# Nanobody substitutions against a peptidase S12 Pab87-related protein

The target is a Peptidase S12 Pab87-related C-terminal domain-containing protein.

Target sequence, possibly a single domain: MLPAATLERYAGRYHANRVGNIVVSIDGNHLKLVAGSFVATLYAESTTRFFAIERDIRFDFEIDDNGHPATLAIDENGVVSERALREK

Starting nanobody binder, numbered sequentially rather than by an antibody scheme: EVQLVESGGGVVQPGGSLRLSCAASGFTSNNNPMYWYRQAAGIERELIASIFRRGRTRYVDSVKGRFTISRDNSENTMYLQMNSLRAEDTGLYYCAKEDSSDFYYDPLGPVELYWGQGTLVTVSS

Predicted complex (target, then binder):
Amino acid sequence: MLPAATLERYAGRYHANRVGNIVVSIDGNHLKLVAGSFVATLYAESTTRFFAIERDIRFDFEIDDNGHPATLAIDENGVVSERALREK
Amino acid sequence: EVQLVESGGGVVQPGGSLRLSCAASGFTSNNNPMYWYRQAAGIERELIASIFRRGRTRYVDSVKGRFTISRDNSENTMYLQMNSLRAEDTGLYYCAKEDSSDFYYDPLGPVELYWGQGTLVTVSS
């Protein structure tokens, strides 16, 4: 379980070409991800890598040179299928 | 006709163990993803453990380390080994299975789940 301050860094809106708008928010001690009709609680594998239990999918937050989350990699079965850009 | 039948529920003391089984039949593929859900009284059914086509398993935090999902694809049967049971684990346990082709093309798209009738687990002292 990661500290709340760590989770708060990732909250925000992200956009990917095919998936569209992705909203990441705090829900209790976890991140929650909403992408269209897909809703999942994200569980941490590391400080930047999270997984869902509804699908074999990981969500990896990628940090820019300034230490801020810039993109969200969507990893299906060990292969990144798409990257969502963080919106301002 | 697809069918899922759970078994193995019962009454157990806190700290005890149970092993649930889910026999599946009529599905297109034996290795489709399967799931355990549970439902306590007055609460919505919650997903607690998953086993995927490649054998990867995932758990919610509340059961991780205590429950183990496994599958015997040759018998089309899934199991849930439940150890160190607590009162809050009491509930009706359901298995679910996807009925899809051997391929999964849209990781965020809708899937069709088929459900069993559930098996009751009661943890009481």

All structures and effects on binding here are computed estimates, not measured results.

1. By your best estimate, does D106H in the binder's CDR3 strengthen, weaken or preserve binding? Prediction: Strengthens it. The aspartate has no stable target contact, whereas histidine hydrogen-bonds to the backbone of target R18 and rests against target V19. Binder Y105 also gains a hydrogen bond to target E76, and binder L108 reaches target F59, although binder R54 loses its salt bridge to target D56 and binder P107 its backbone hydrogen bond to target R55. A largely neutral ring probably suits the nonpolar valine better than a carboxylate does. D106H is kept in the parent sequence, the best design so far, from which each step starts.

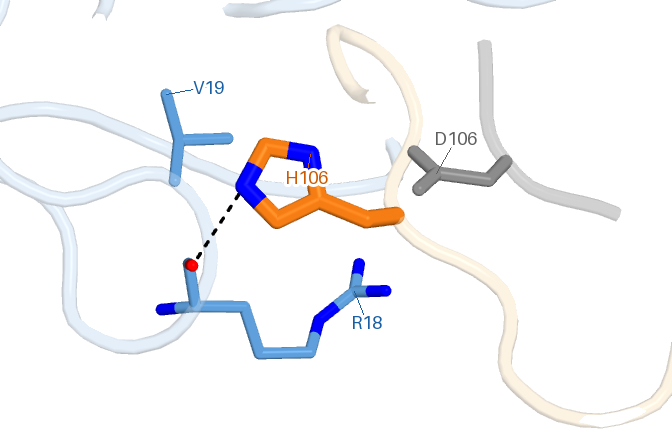
D106H with target R18 and V19, showing the old side chain in gray, the new one in orange and target residues in blue. Dashes in these pictures mark polar contacts in a single prediction; the discussion ignores those that don't recur across predictions.

2. Is the version with V111P in CDR3 a better binder than the parent sequence? Prediction: No, it is a far poorer binder. Valine only grazes target R55, and proline sits more closely against it. However, binder Y105 loses its hydrogen bond to target E76, and binder R56 its packing against target D56. Proline restricts the backbone and may bend the loop unfavorably. V111 stays.

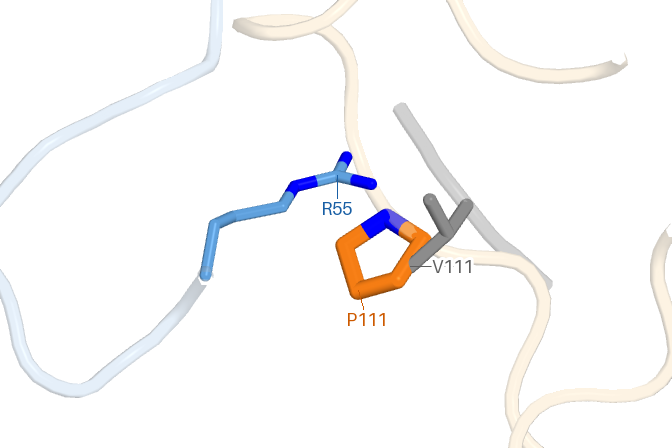
V111P with target R55.

3. What does L108V in CDR3 do to binding? Prediction: It weakens binding greatly. Leucine nestles among target V19, F38, F59 and I74. The shorter valine keeps the first two and adds target A35, but misses F59 and I74, which suggests that it underfills this hydrophobic pocket. Binder Y105 and H106 also lose their hydrogen bonds to the target, while binder R54 gains one to the backbone of target N77. L108 stays.

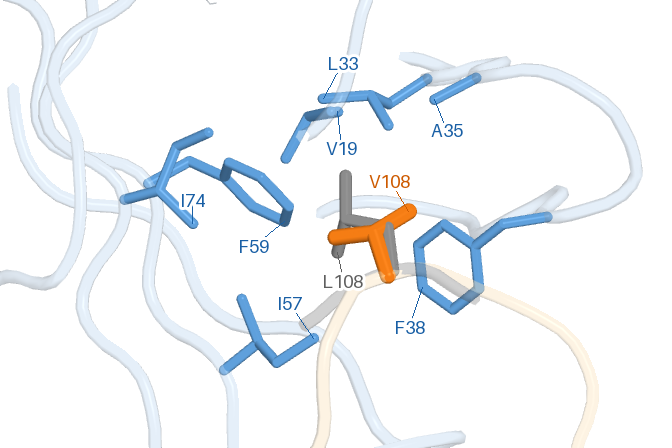
L108V with target V19, A35, F38, F59 and I74.

4. Claim: the L108E variant is a better binder than the parent sequence. Agree or disagree? Prediction: Disagree; it binds far worse. The variant cannot be placed reliably on the target, so its contacts are unknown. Leucine's partners here are all nonpolar, and burying a charge among them would probably be costly. The substitution is dropped.

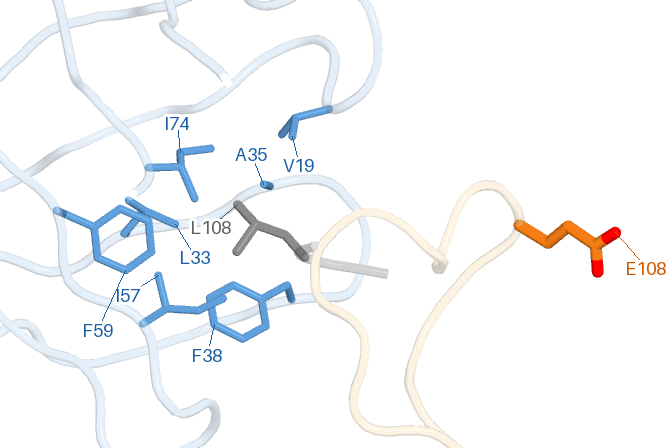
L108E laid onto the parent sequence's pose, with target V19, F38, F59 and I74.

5. Up, down or flat: binding after S50Y in CDR2? Prediction: Sharply down. Serine hydrogen-bonds to the backbone of target I53, while the tyrosine variant has no dependable bound arrangement. A small residue so close to the target's main chain may leave no room for a ring. S50 stays.

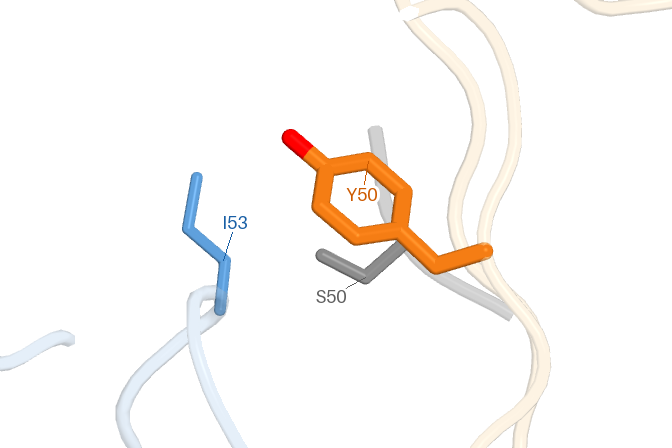
S50Y with target I53.

6. Would you expect R56S in the binder's CDR2 to strengthen, weaken or preserve binding? Prediction: It weakens binding. The arginine lies against target D56 and forms a salt bridge with it, despite the nearby positive charge of target R58. Serine hydrogen-bonds to D56 instead. Binder R54 picks up a salt bridge to that aspartate, but binder R58 loses its own to target E45, and binder Y105 and H106 lose their hydrogen bonds. The replacement contacts apparently fall short, and arginine is retained.

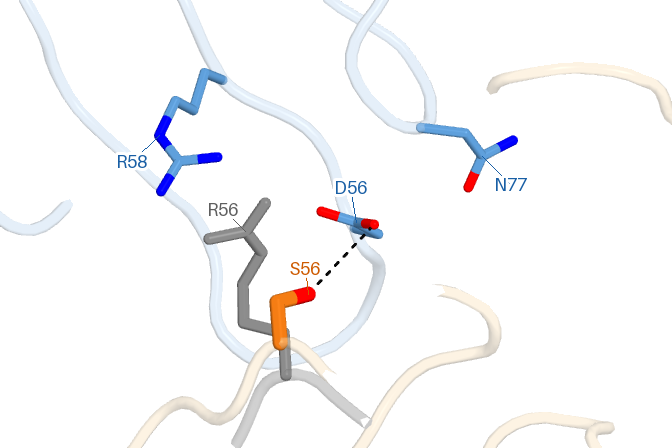
R56S with target D56, R58 and N77.

7. Does the version with R58L in the binder's CDR2 outperform the parent sequence? Prediction: No, it is a poorer binder. Arginine both lies against target F51 and I53 and pairs with the charge of target E45. Leucine preserves only the packing. Binder R56 takes up a salt bridge to E45 and binder P107 gains contacts, but binder H106 loses its hydrogen bond to target R18. The charged tip at binder position 58 seems to matter, and the substitution is dropped.

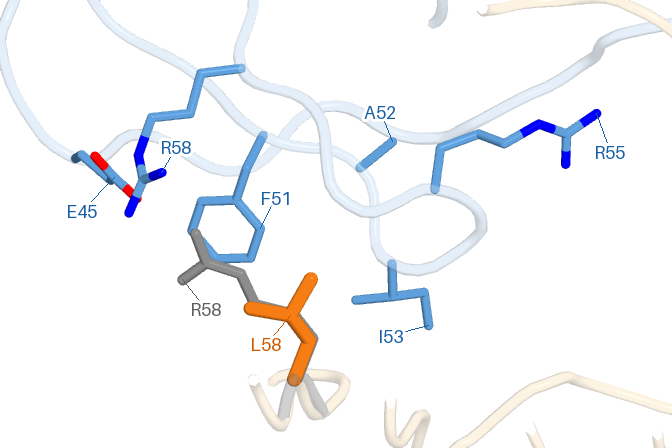
Binder R58L with target E45, F51, I53 and R58.

8. What does Y59R in CDR2 do to binding? Prediction: Nothing notable; binding holds steady. Tyrosine only brushes target I53, and arginine makes similarly faint contact with target F51 and I53. The position appears peripheral, and the parent sequence is unchanged.

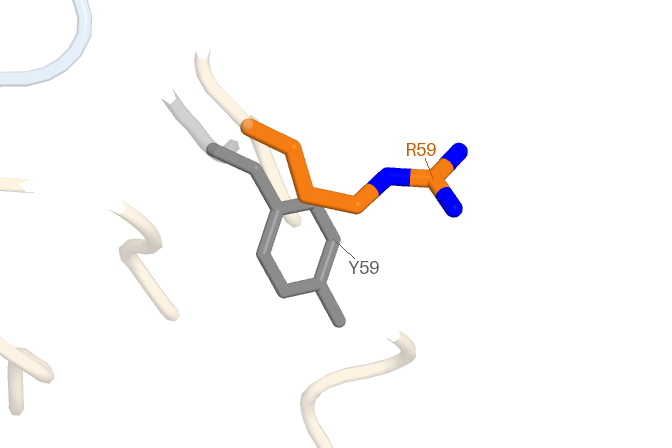
Y59R, with no target residue close enough to be drawn.

9. Claim: R58Q in the binder improves on the parent sequence. Agree or disagree? Prediction: Disagree; it binds far worse. No trustworthy placement emerges for this variant. Glutamine lacks arginine's charge for target E45 and offers less nonpolar surface than leucine for target F51 and I53, so it may serve neither role. Binder R58 stays.

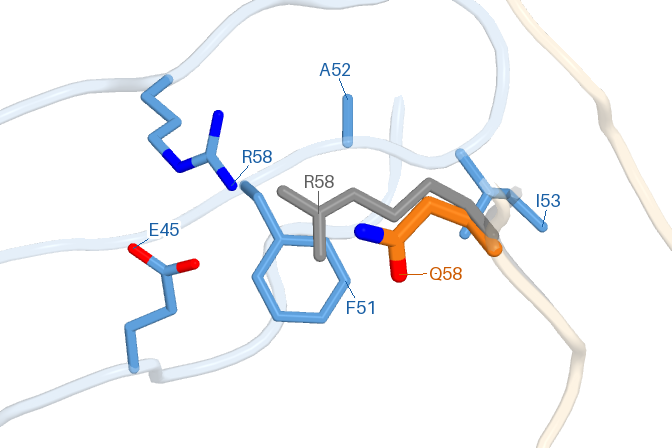
Binder R58Q with target E45, F51, I53 and R58.

10. Up, down or flat: binding after Y105P in CDR3? Prediction: Up. Tyrosine leans on target E76 and hydrogen-bonds to it, whereas proline just skims target R18. Binder P107 gains packing against target I74, and binder H106 loses its hydrogen bond to the R18 backbone. These contacts alone do not explain the gain; proline may hold the loop in a shape that fits. Y105P joins D106H in the parent sequence.

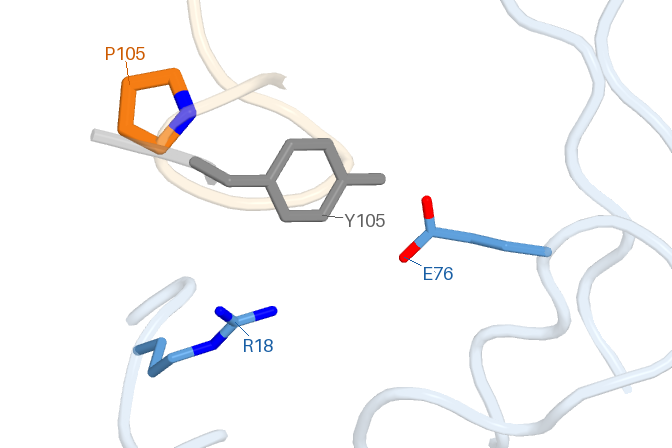
Y105P with target R18 and E76.

11. By your estimate, does S50F in CDR2 strengthen, weaken or preserve binding? Prediction: Weakens it greatly. Phenylalanine has no hydroxyl to replace serine's bond to the backbone of target I53, and the variant's position on the target is uncertain. As with tyrosine, crowding is a plausible cause. S50 stays.

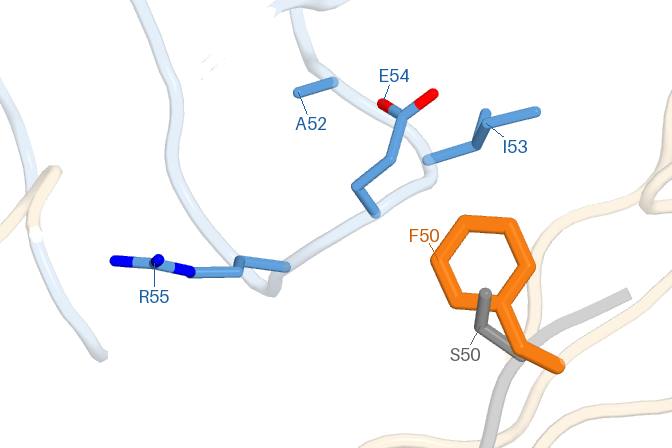
S50F with target A52, I53, E54 and R55.

12. Is the version with L108I in CDR3 a better binder than the parent sequence? Prediction: No, it is much poorer. Like valine, isoleucine touches target V19, A35 and F38 but gives up F59 and I74. Binder H106 also loses its packing against target R18 and V19. Isoleucine matches leucine in size, so shape is the likely issue: both isoleucine and valine branch next to the backbone, while leucine branches farther out. L108 stays.

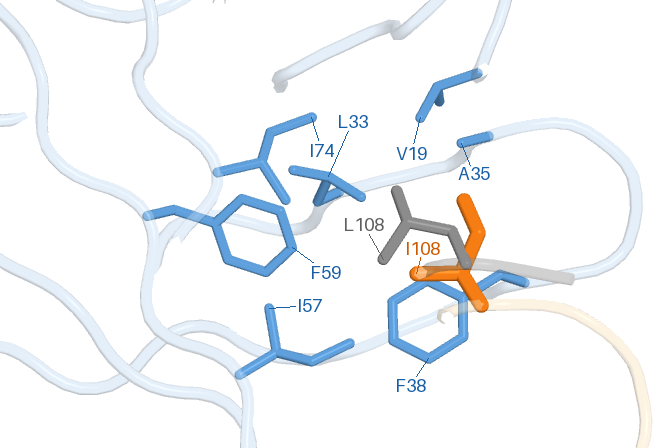
L108I with target V19, A35, F38, F59 and I74.

13. What does S50V in CDR2 do to binding? Prediction: It weakens binding severely. Valine sits against target I53, but the hydrogen bond to that residue's backbone is gone. Even a modestly larger, nonpolar side chain seems a poor exchange for the hydroxyl. The substitution is dropped.

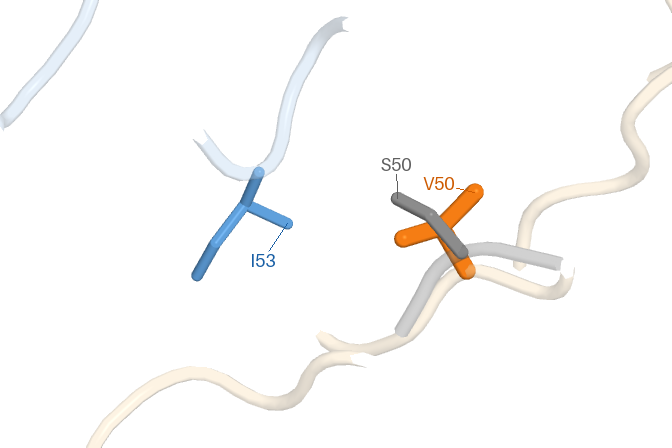
S50V with target I53.

14. Claim: the S50R variant is a better binder than the parent sequence. Agree or disagree? Prediction: Disagree; it binds far worse. Arginine keeps a hydrogen bond to the backbone of target I53 and adds packing against target I53 and R55. Yet binder F52 loses contact with target E54 and R55, and binder R54 with target N77. The extra bulk probably displaces these neighbors, suggesting that the hydrogen bond is not enough without small size. S50 stays.

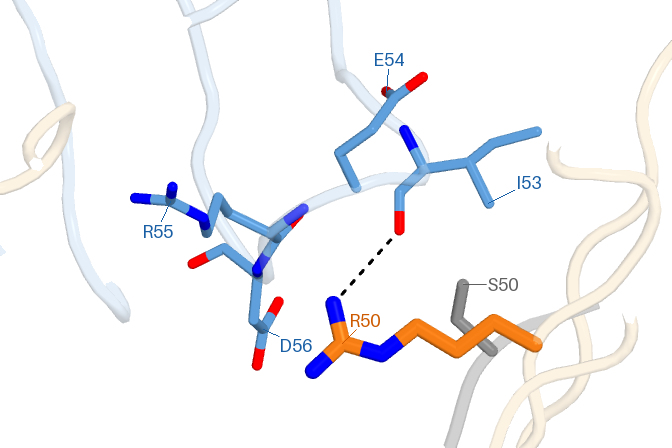
S50R with target I53, E54, R55 and D56.

15. Up, down or flat: binding after G109S in CDR3? Prediction: Up. Glycine and serine both hydrogen-bond to target R55 through their backbone, so the contacts do not account for the gain. Serine may simply make the loop less flexible. G109S is carried into the parent sequence.

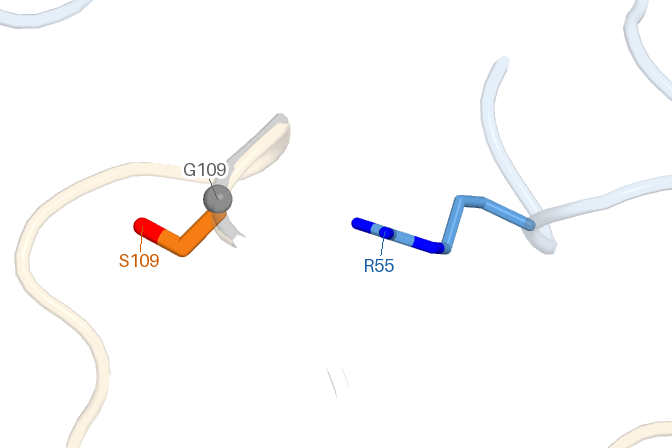
G109S with target R55.

16. Would you expect P33D in CDR1 to strengthen, weaken or preserve binding? Prediction: It roughly preserves binding. Neither residue makes a lasting target contact. Binder Y35 gains packing against target E54, with no evident benefit, and the substitution is not kept.

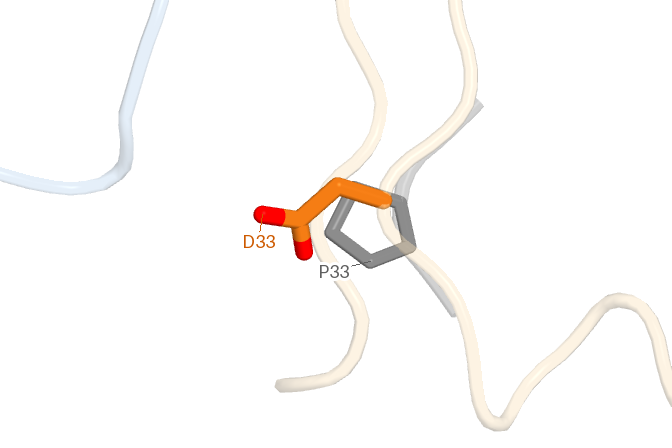
P33D, with no target residue near enough to be drawn.

The best design overall carries D106H, Y105P and G109S, and is predicted to bind far better than the starting nanobody.

Final sequence: EVQLVESGGGVVQPGGSLRLSCAASGFTSNNNPMYWYRQAAGIERELIASIFRRGRTRYVDSVKGRFTISRDNSENTMYLQMNSLRAEDTGLYYCAKEDSSDFYPHPLSPVELYWGQGTLVTVSS

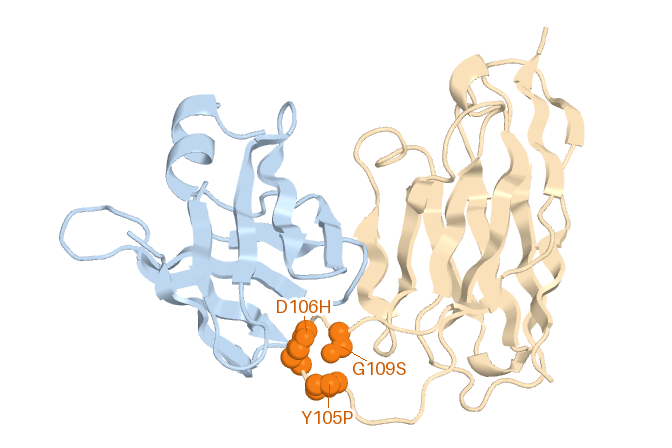
The whole final complex, with the target in pale blue, the binder in pale orange and the side chains that differ from the start as orange spheres.

The predictions favor a binder that engages two patches of this target. At the hydrophobic patch around target V19, F38, F59 and I74, they favor leucine at binder position 108, with H106 and P107 packing alongside. Proline at 105 and serine at 109 help, perhaps by shaping CDR3, whose backbone hydrogen-bonds to target R18 and R55.

Along target I53 to D56, where binder Y35, L47 and F52 also make contact, the predictions favor a small hydrogen-bonding serine at binder position 50. They also favor arginines at binder positions 56 and 58, paired with target D56 and E45 respectively. Binder positions 33 and 59 each tolerate the one substitution tried. The changes to avoid in the binder, by these estimates, are larger side chains at 50, loss of the positive charge at 56 or 58, a beta-branched or acidic residue at 108, and proline at 111.